# Side-chain substitutions in a minibinder against a GyrI-like protein

The surface covered by the binder is largely helical, with alanines and leucines at its centre and a glutamine, a lysine and several acidic residues around them. It belongs to a GyrI-like small molecule binding domain-containing protein from Actinomycetes. All structures and binding outcomes here are computed by a model, and none is measured experimentally.

Target sequence: MTLPAAGDEPATATIGAATFLSTTGQGVPGTDEFYAAKAKLGAAAGQLGHSGPIEILYWFEPEHGDVGIADFYWTVPLEHLRWRMLVHVPDDITLPAELAAALTDAGLFLFPYKEGKVVQVMHHGPFAGEDETMKRLGAYADAHGLRRRGPHHEIHLDTFDRTTPQDHFRTILRDPVT

Starting binder sequence: SITDNMTPADLRRYTFLLKRIEDTKAEMVIVAERSKGRGGESKRRDAAEYKVLSDLLRILQAAAESLEKKAA

Backbone model:
């Protein structure tokens, strides 16, 4: 399996279609609900033989207006933040009826997604430092006349829970653009 | 036995699923026992963890059942 990649400098890329096992929720990242959803998705995917990185799509509903790249987390109160967590699965995955029903009952669903043209950059270190990296990504998009057109995307290349030291984390920050 | 009708790959997966089922049940006992002396935020987190394990147990059991039906 080829891991998602990004360079240390902002750049454009084209991301093809893929299929994911997913679960959704709402609210501030890092709550008990957030980590419970993340743990369930990771374990369920692993139990099905799929152990790639956890990826998360973030968005706000349209009534909150257009939200840019640089200020994504600081424009709308985060209790309104929507998220979808993802683990990559094969496009041709077939689930027996009983297994599909159990996954659905647990709030887990197959999610096909074609992200298309994006801007992205690698973020190194603690999540608290993402504000500076998001500013760089936003400035890159602005300089190239690109605007965000879909959910903000974070790809966590290192496994973590609530207690994992963050000093060496690698997180791809990605936004689909037009 | 039903395992006699499984392919070697299916038998290997079935065996892993049964092990994971037993491990998940054991972890649920650990979480329940740990929670008996706790309150507040710790007890709420224990309840959320137990719910996750319960959902995973049902997923594992469904996967194992699917292999059993395939071999029947």
């Amino acid at each position: 399996m080829t891991l998602p990649a990004a360079g240390d400098e902002p750049a454009t890329a084209t991301i093809g279609a893929a299929t994911f096992l997913s679960t959704t929720g709402q609210g501030v990242p890092g709550t008990d609900e957030f980590y419970a959803a993340k743990a369930k998705l990771g374990a369920a995917a692993g139990q099905l033989g799929h152990s790639g990185p956890i990826e998360i799509l973030y968005w706000f509903e349209p009534e909150h207006g257009d939200v840019g790249i640089a200020d994504f987390y600081w424009t709308v109160p985060l209790e309104h933040l929507r998220w979808r967590m993802l683990v990559h699965v094969p496009d041709d995955i077939t689930l027996p009826a009983e297994l599909a029903a159990a996954l659905t009952d647990a709030g887990l669903f197959l999610f096909p997604y074609k992200e298309g043209k994006v801007v992205q950059v690698m973020h190194h270190g603690p999540f608290a430092g993402e504000d500076e990296t998001m500013k760089r990504l936003g400035a890159y998009a602005d300089a190239h006349g690109l605007r965000r057109r879909g959910p903000h995307h974070e790809i966590h290349l290192d496994t973590f829970d609530r207690t994992t030291p963050q000093d060496h984390f690698r997180t791809i920050l990605r936004d689909p653009v037009t | 036995s039903i395992t006699d009708n499984m392919t070697p790959a299916d038998l290997r997966r079935y065996t892993f699923l049964l092990k994971r089922i037993e491990d998940t049940k054991a972890e649920m006992v650990i979480v329940a026992e740990r929670s008996k002396g706790r309150g507040g935020e710790s007890k709420r987190r224990d309840a959320a963890e137990y719910k996750v394990l319960s959902d995973l147990l049902r997923i594992l059991q469904a996967a194992a059942e699917s292999l059993e039906k395939k071999a029947a």

The 72-residue binder meets the target mainly through its second helix. Each step makes one substitution in the reference, the best design up to that point.

## 1. Tryptophan in place of Ile59

Ile59, on the binder's second helix, rests against target Ala102 and Leu103. With tryptophan here, computed binding falls sharply, and the starting design remains the reference. The model cannot place the variant reliably, perhaps because the indole ring is too large for the space that isoleucine fills.

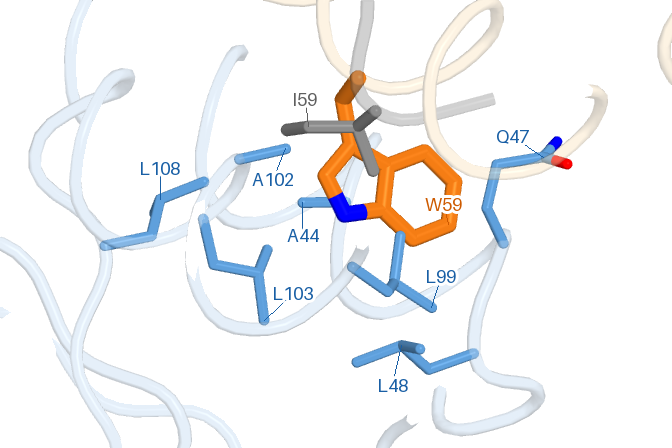
Tryptophan (orange) in place of Ile59 (gray), with target residues in blue, including Leu99, Ala102 and Leu103. Each close-up shows one of several predicted models, with close polar atoms joined by dashes; only those that persist from model to model count as bonds in the text.

## 2. Asparagine in place of Leu56

Binder Leu56 covers target Ala43 and Ala44. The asparagine variant is far less likely to bind, by the model, so leucine stays. No dependable binding arrangement emerges. Alanine methyl groups offer an amide no hydrogen bonds, which probably makes it costly to bury here.

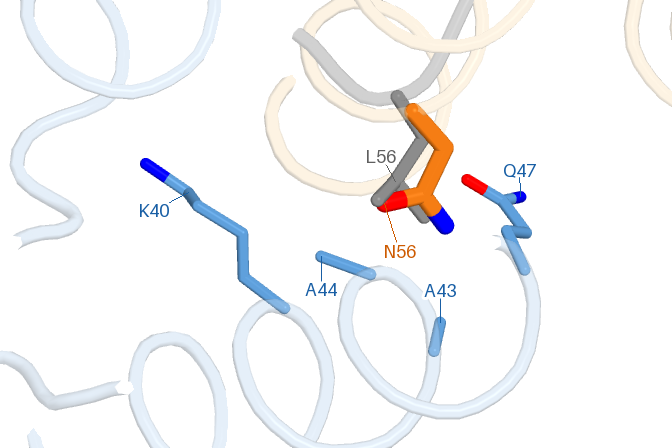
Asparagine in place of Leu56, overlaid on the reference pose, with target Lys40, Ala43, Ala44 and Gln47.

## 3. Alanine in place of Leu60

The binder's Leu60 lies against target Gln47. Shortening it to alanine raises computed binding greatly, and this variant becomes the reference. Ala60 still touches Gln47, which now forms hydrogen bonds with the binder backbone at positions 56 and 60 and also meets binder Leu17. Binder Leu56 reaches target Lys40, although some packing against target Asp32 and Ala36 is lost. The smaller side chain plausibly gives the glutamine room to approach the helix backbone.

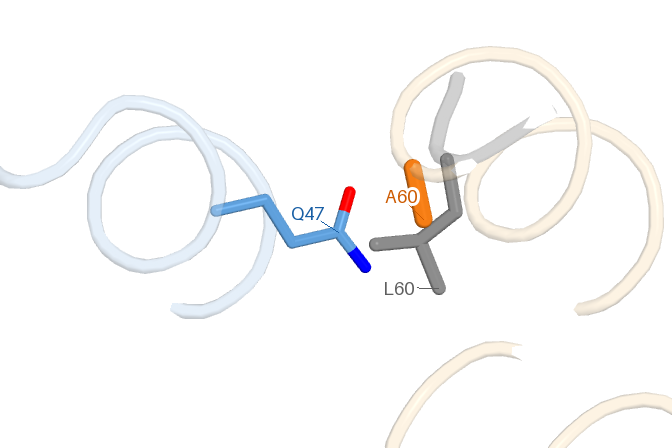
Alanine in place of Leu60, beside target Gln47.

## 4. Phenylalanine in place of Leu17

Leu17, on the binder's first helix, contacts target Gln47. Phenylalanine leaves computed binding about level and is not adopted. The ring keeps that contact, but binder Leu56 loses its backbone hydrogen bond to the glutamine, while binder Arg45 regains packing against target Asp32. These and other rearrangements may roughly cancel.

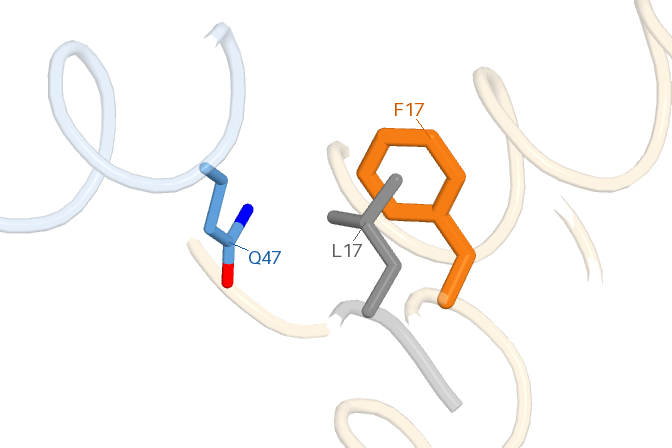
Phenylalanine in place of Leu17, beside target Gln47.

## 5. Asparagine in place of Asp55

Binder Asp55 forms a salt bridge with target Lys40 and touches target Ala106. Computed binding drops steeply with asparagine, and the reference is unchanged. The model finds no convincing placement for the binder. Since asparagine is similar in size but neutral, a well-positioned negative charge appears to matter.

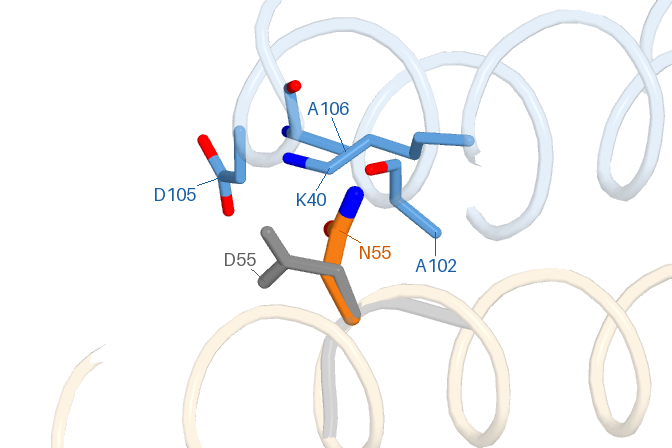
Asparagine in place of Asp55, overlaid on the reference pose, with target Lys40, Ala102, Asp105 and Ala106.

## 6. Lysine in place of Val52

Val52 of the binder sits against target Lys40. Lysine lowers computed binding, so valine is retained. The new side chain still lies against Lys40, and bringing two positive residues together is a likely penalty. Binder Glu41 also comes near target Asp32, another pairing of like charges.

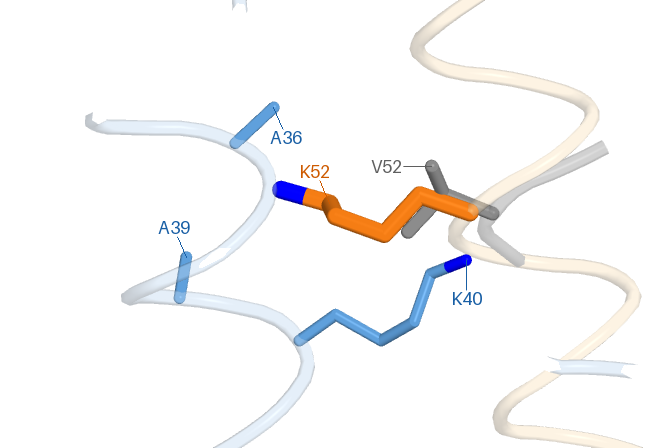
Lysine in place of Val52, with target Ala36, Ala39 and Lys40.

## 7. Glutamate in place of Ala63

Binder Ala63 only grazes target Gln47 and Leu99. By the model, glutamate makes the design less likely to bind, and it is set aside. The binder shifts, leaving Glu63 without a consistent partner. Its first helix gains contacts around target Ala43, Gly46 and Gly49, but the salt bridges to target Asp32 and Lys40 break. A longer, charged side chain probably fits poorly beside the target's leucine.

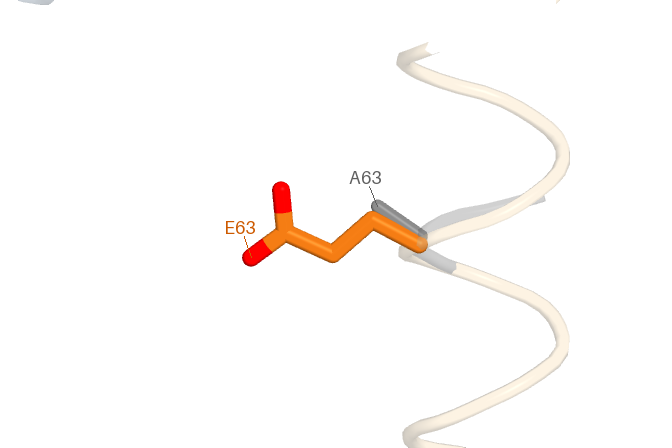
Glutamate in place of Ala63, with the reference binder overlaid on the new pose and no target residue near enough to draw.

## 8. Glutamate in place of Arg58

The binder's Arg58 forms salt bridges with target Glu98 and Asp105 and leans on target Ala102. Reversing its charge sends computed binding far down, and arginine is kept. In the shifted complex, Glu58 makes no lasting contact, and binder Ala60 loses its hydrogen bond to target Gln47. Repulsion from the acidic residues that arginine paired with is the likely cause.

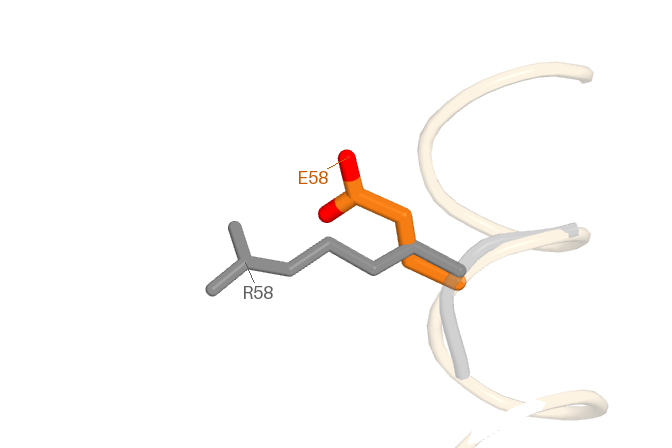
Glutamate in place of Arg58, with the reference binder superposed on the new pose and no target residue within drawing range.

## 9. Glutamate in place of Asp55

This step lengthens binder Asp55, the partner of target Lys40 and Ala106, by one methylene group. The variant is much less likely to bind, according to the model, and aspartate stays. Its position on the target is uncertain. Together with the asparagine result, this suggests that the site needs both the charge and the short reach of aspartate.

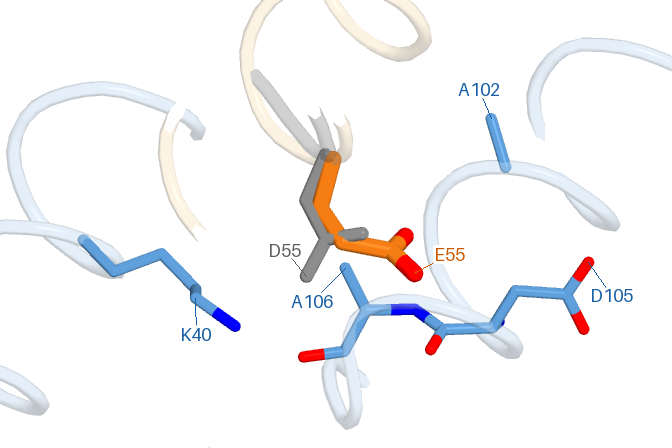
Glutamate in place of Asp55, overlaid on the reference pose, with target Lys40, Ala102, Asp105 and Ala106.

## 10. Arginine in place of Lys51

Binder Lys51 makes only marginal contact with target Asp105. Arginine brings a large fall in computed binding and is not carried forward. It finds no regular partner, the binder moves, and the salt bridges from binder Arg45 and Arg58 to target Asp32 and Asp105, respectively, are lost. The broader guanidinium group may disturb its neighbours, but the lysine's own contacts do not explain so large an effect.

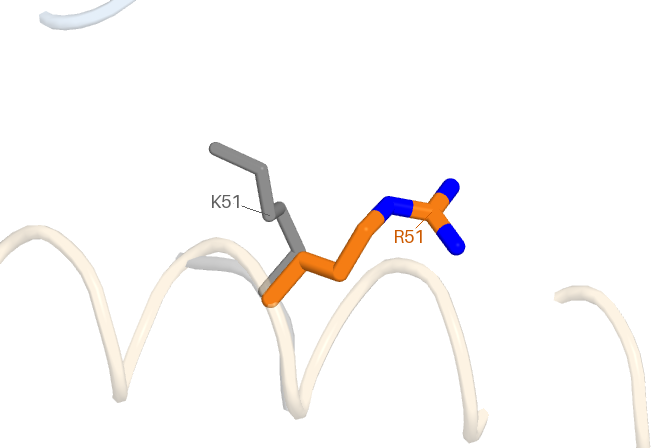
Arginine in place of Lys51, with the reference binder overlaid on the new pose and no target residue close enough to show.

## 11. Isoleucine in place of Ser66

Near the end of the binder's second helix, Ser66 brushes Pro96 in a target loop. Computed binding is essentially unchanged with isoleucine, so the reference stands. Ile66 packs against target Pro96 and Leu99, while binder Arg45 loses its salt bridge to target Asp32. That loss may offset the added hydrophobic contact.

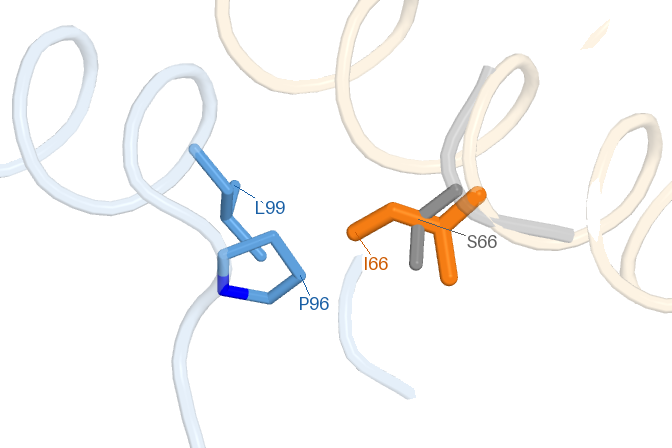
Isoleucine in place of Ser66, with target Pro96 and Leu99.

## 12. Valine in place of Phe16

Phe16, on the binder's first helix, lightly touches target Gly46 and Gln47. With valine, computed binding goes down, and phenylalanine remains. Val16 has no persistent contact with the target. Losing the ring's light contact may contribute, as may the lower helix propensity of valine.

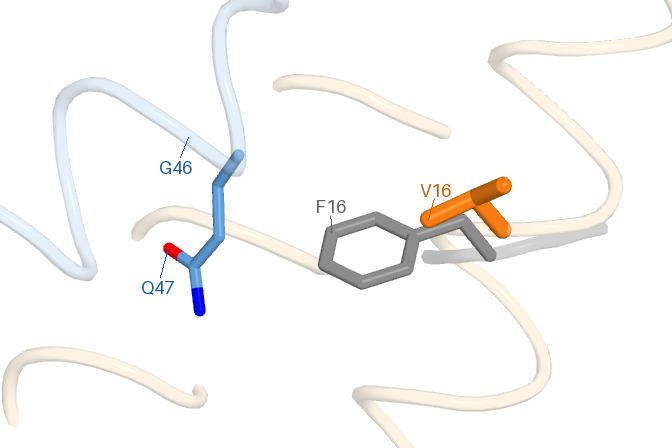
Valine in place of Phe16, with target Gly46 and Gln47.

## 13. Tryptophan in place of Asp55

Here a large aromatic side chain replaces the binder aspartate that pairs with target Lys40 and touches target Ala106. The model makes binding far less likely, and the substitution is dropped. Trp55 lies against both residues but cannot form the salt bridge. Binder Leu56 also loses contact with target Lys40, and binder Ala60 its hydrogen bond to target Gln47. Packing seems a poor replacement for a short, charged side chain.

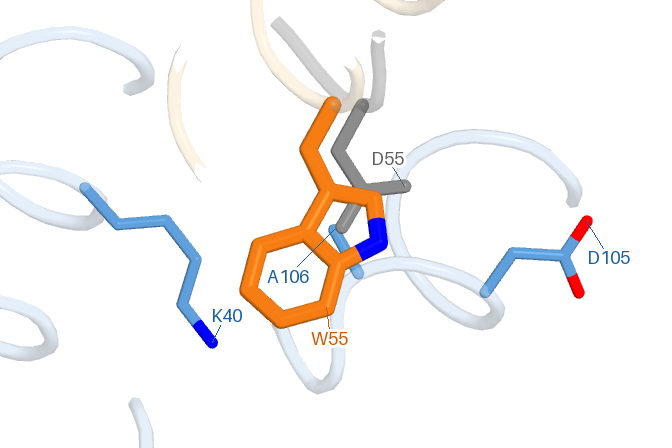
Tryptophan in place of Asp55, with target Lys40, Asp105 and Ala106.

## 14. Isoleucine in place of Ala48

Binder Ala48 has no regular contact with the target. Computed binding goes up with isoleucine, and this variant, which also carries Ala60, becomes the reference. Ile48 just reaches target Asp32, Glu33 and Ala36. Farther away, binder Arg13 gains a hydrogen bond to the backbone of target Gln47 and packs against target Leu48. The larger side chain may help seat the binder, though its own contacts are too light to establish a cause.

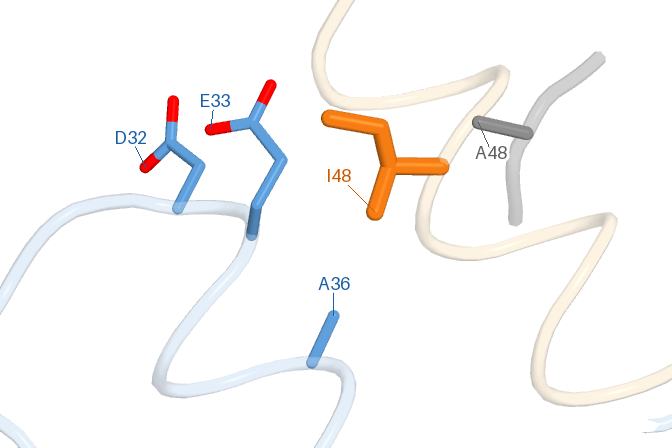
Isoleucine in place of Ala48, with target Asp32, Glu33 and Ala36.

## 15. Glutamate in place of Ser42

Ser42, on the binder's second helix, has no consistent partner on the target. The glutamate variant is about as likely to bind, by the model, and serine is kept. Glu42 likewise stays clear of the target, which probably explains the lack of effect.

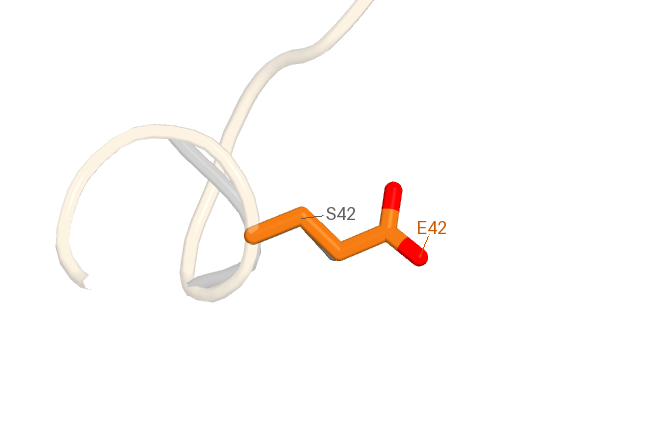
Glutamate in place of Ser42, with no target residue near enough to draw.

## The resulting design and what the target favors

The best design in the series has alanine in place of Leu60 and isoleucine in place of Ala48. Its computed binding is far above that of the start, and its interface is predicted with confidence.

Final binder sequence: SITDNMTPADLRRYTFLLKRIEDTKAEMVIVAERSKGRGGESKRRDAIEYKVLSDLLRIAQAAAESLEKKAA

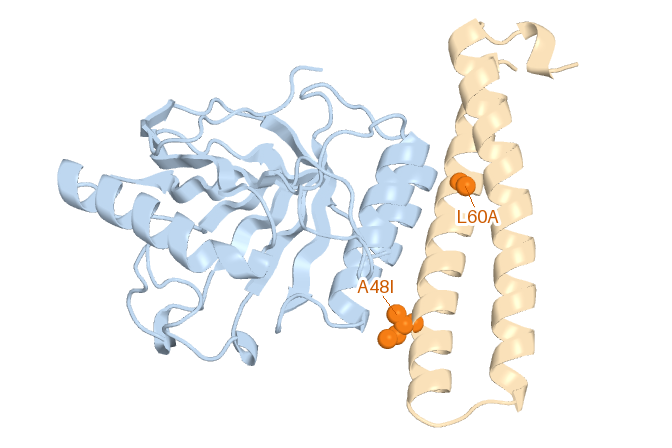
The final complex, with the target in pale blue, the binder in pale orange and the substituted side chains, Ile48 and Ala60, as orange spheres.

The predictions favor a helix with medium-sized aliphatic side chains at the centre of the interface. Binder Val52 covers target Ala36 and Lys40, binder Leu56 covers target Ala43 and Ala44, and binder Ile59 meets target Ala102 and Leu103. Alanine is preferred at binder position 60, where target Gln47 reaches the backbone, and at 63, beside target Leu99. At the binder's margins, isoleucine is favored over alanine at 48, and phenylalanine over valine at 16.

Complementary charges flank this centre, with a short aspartate at binder position 55 for target Lys40 and an arginine at 58 for target Asp105. Position 51 does better in the model with lysine than with arginine. The predictions argue against a bulky ring at 59, a polar amide at 56, a positive charge at 52, glutamate at 58 or 63, and neutral or longer replacements for Asp55.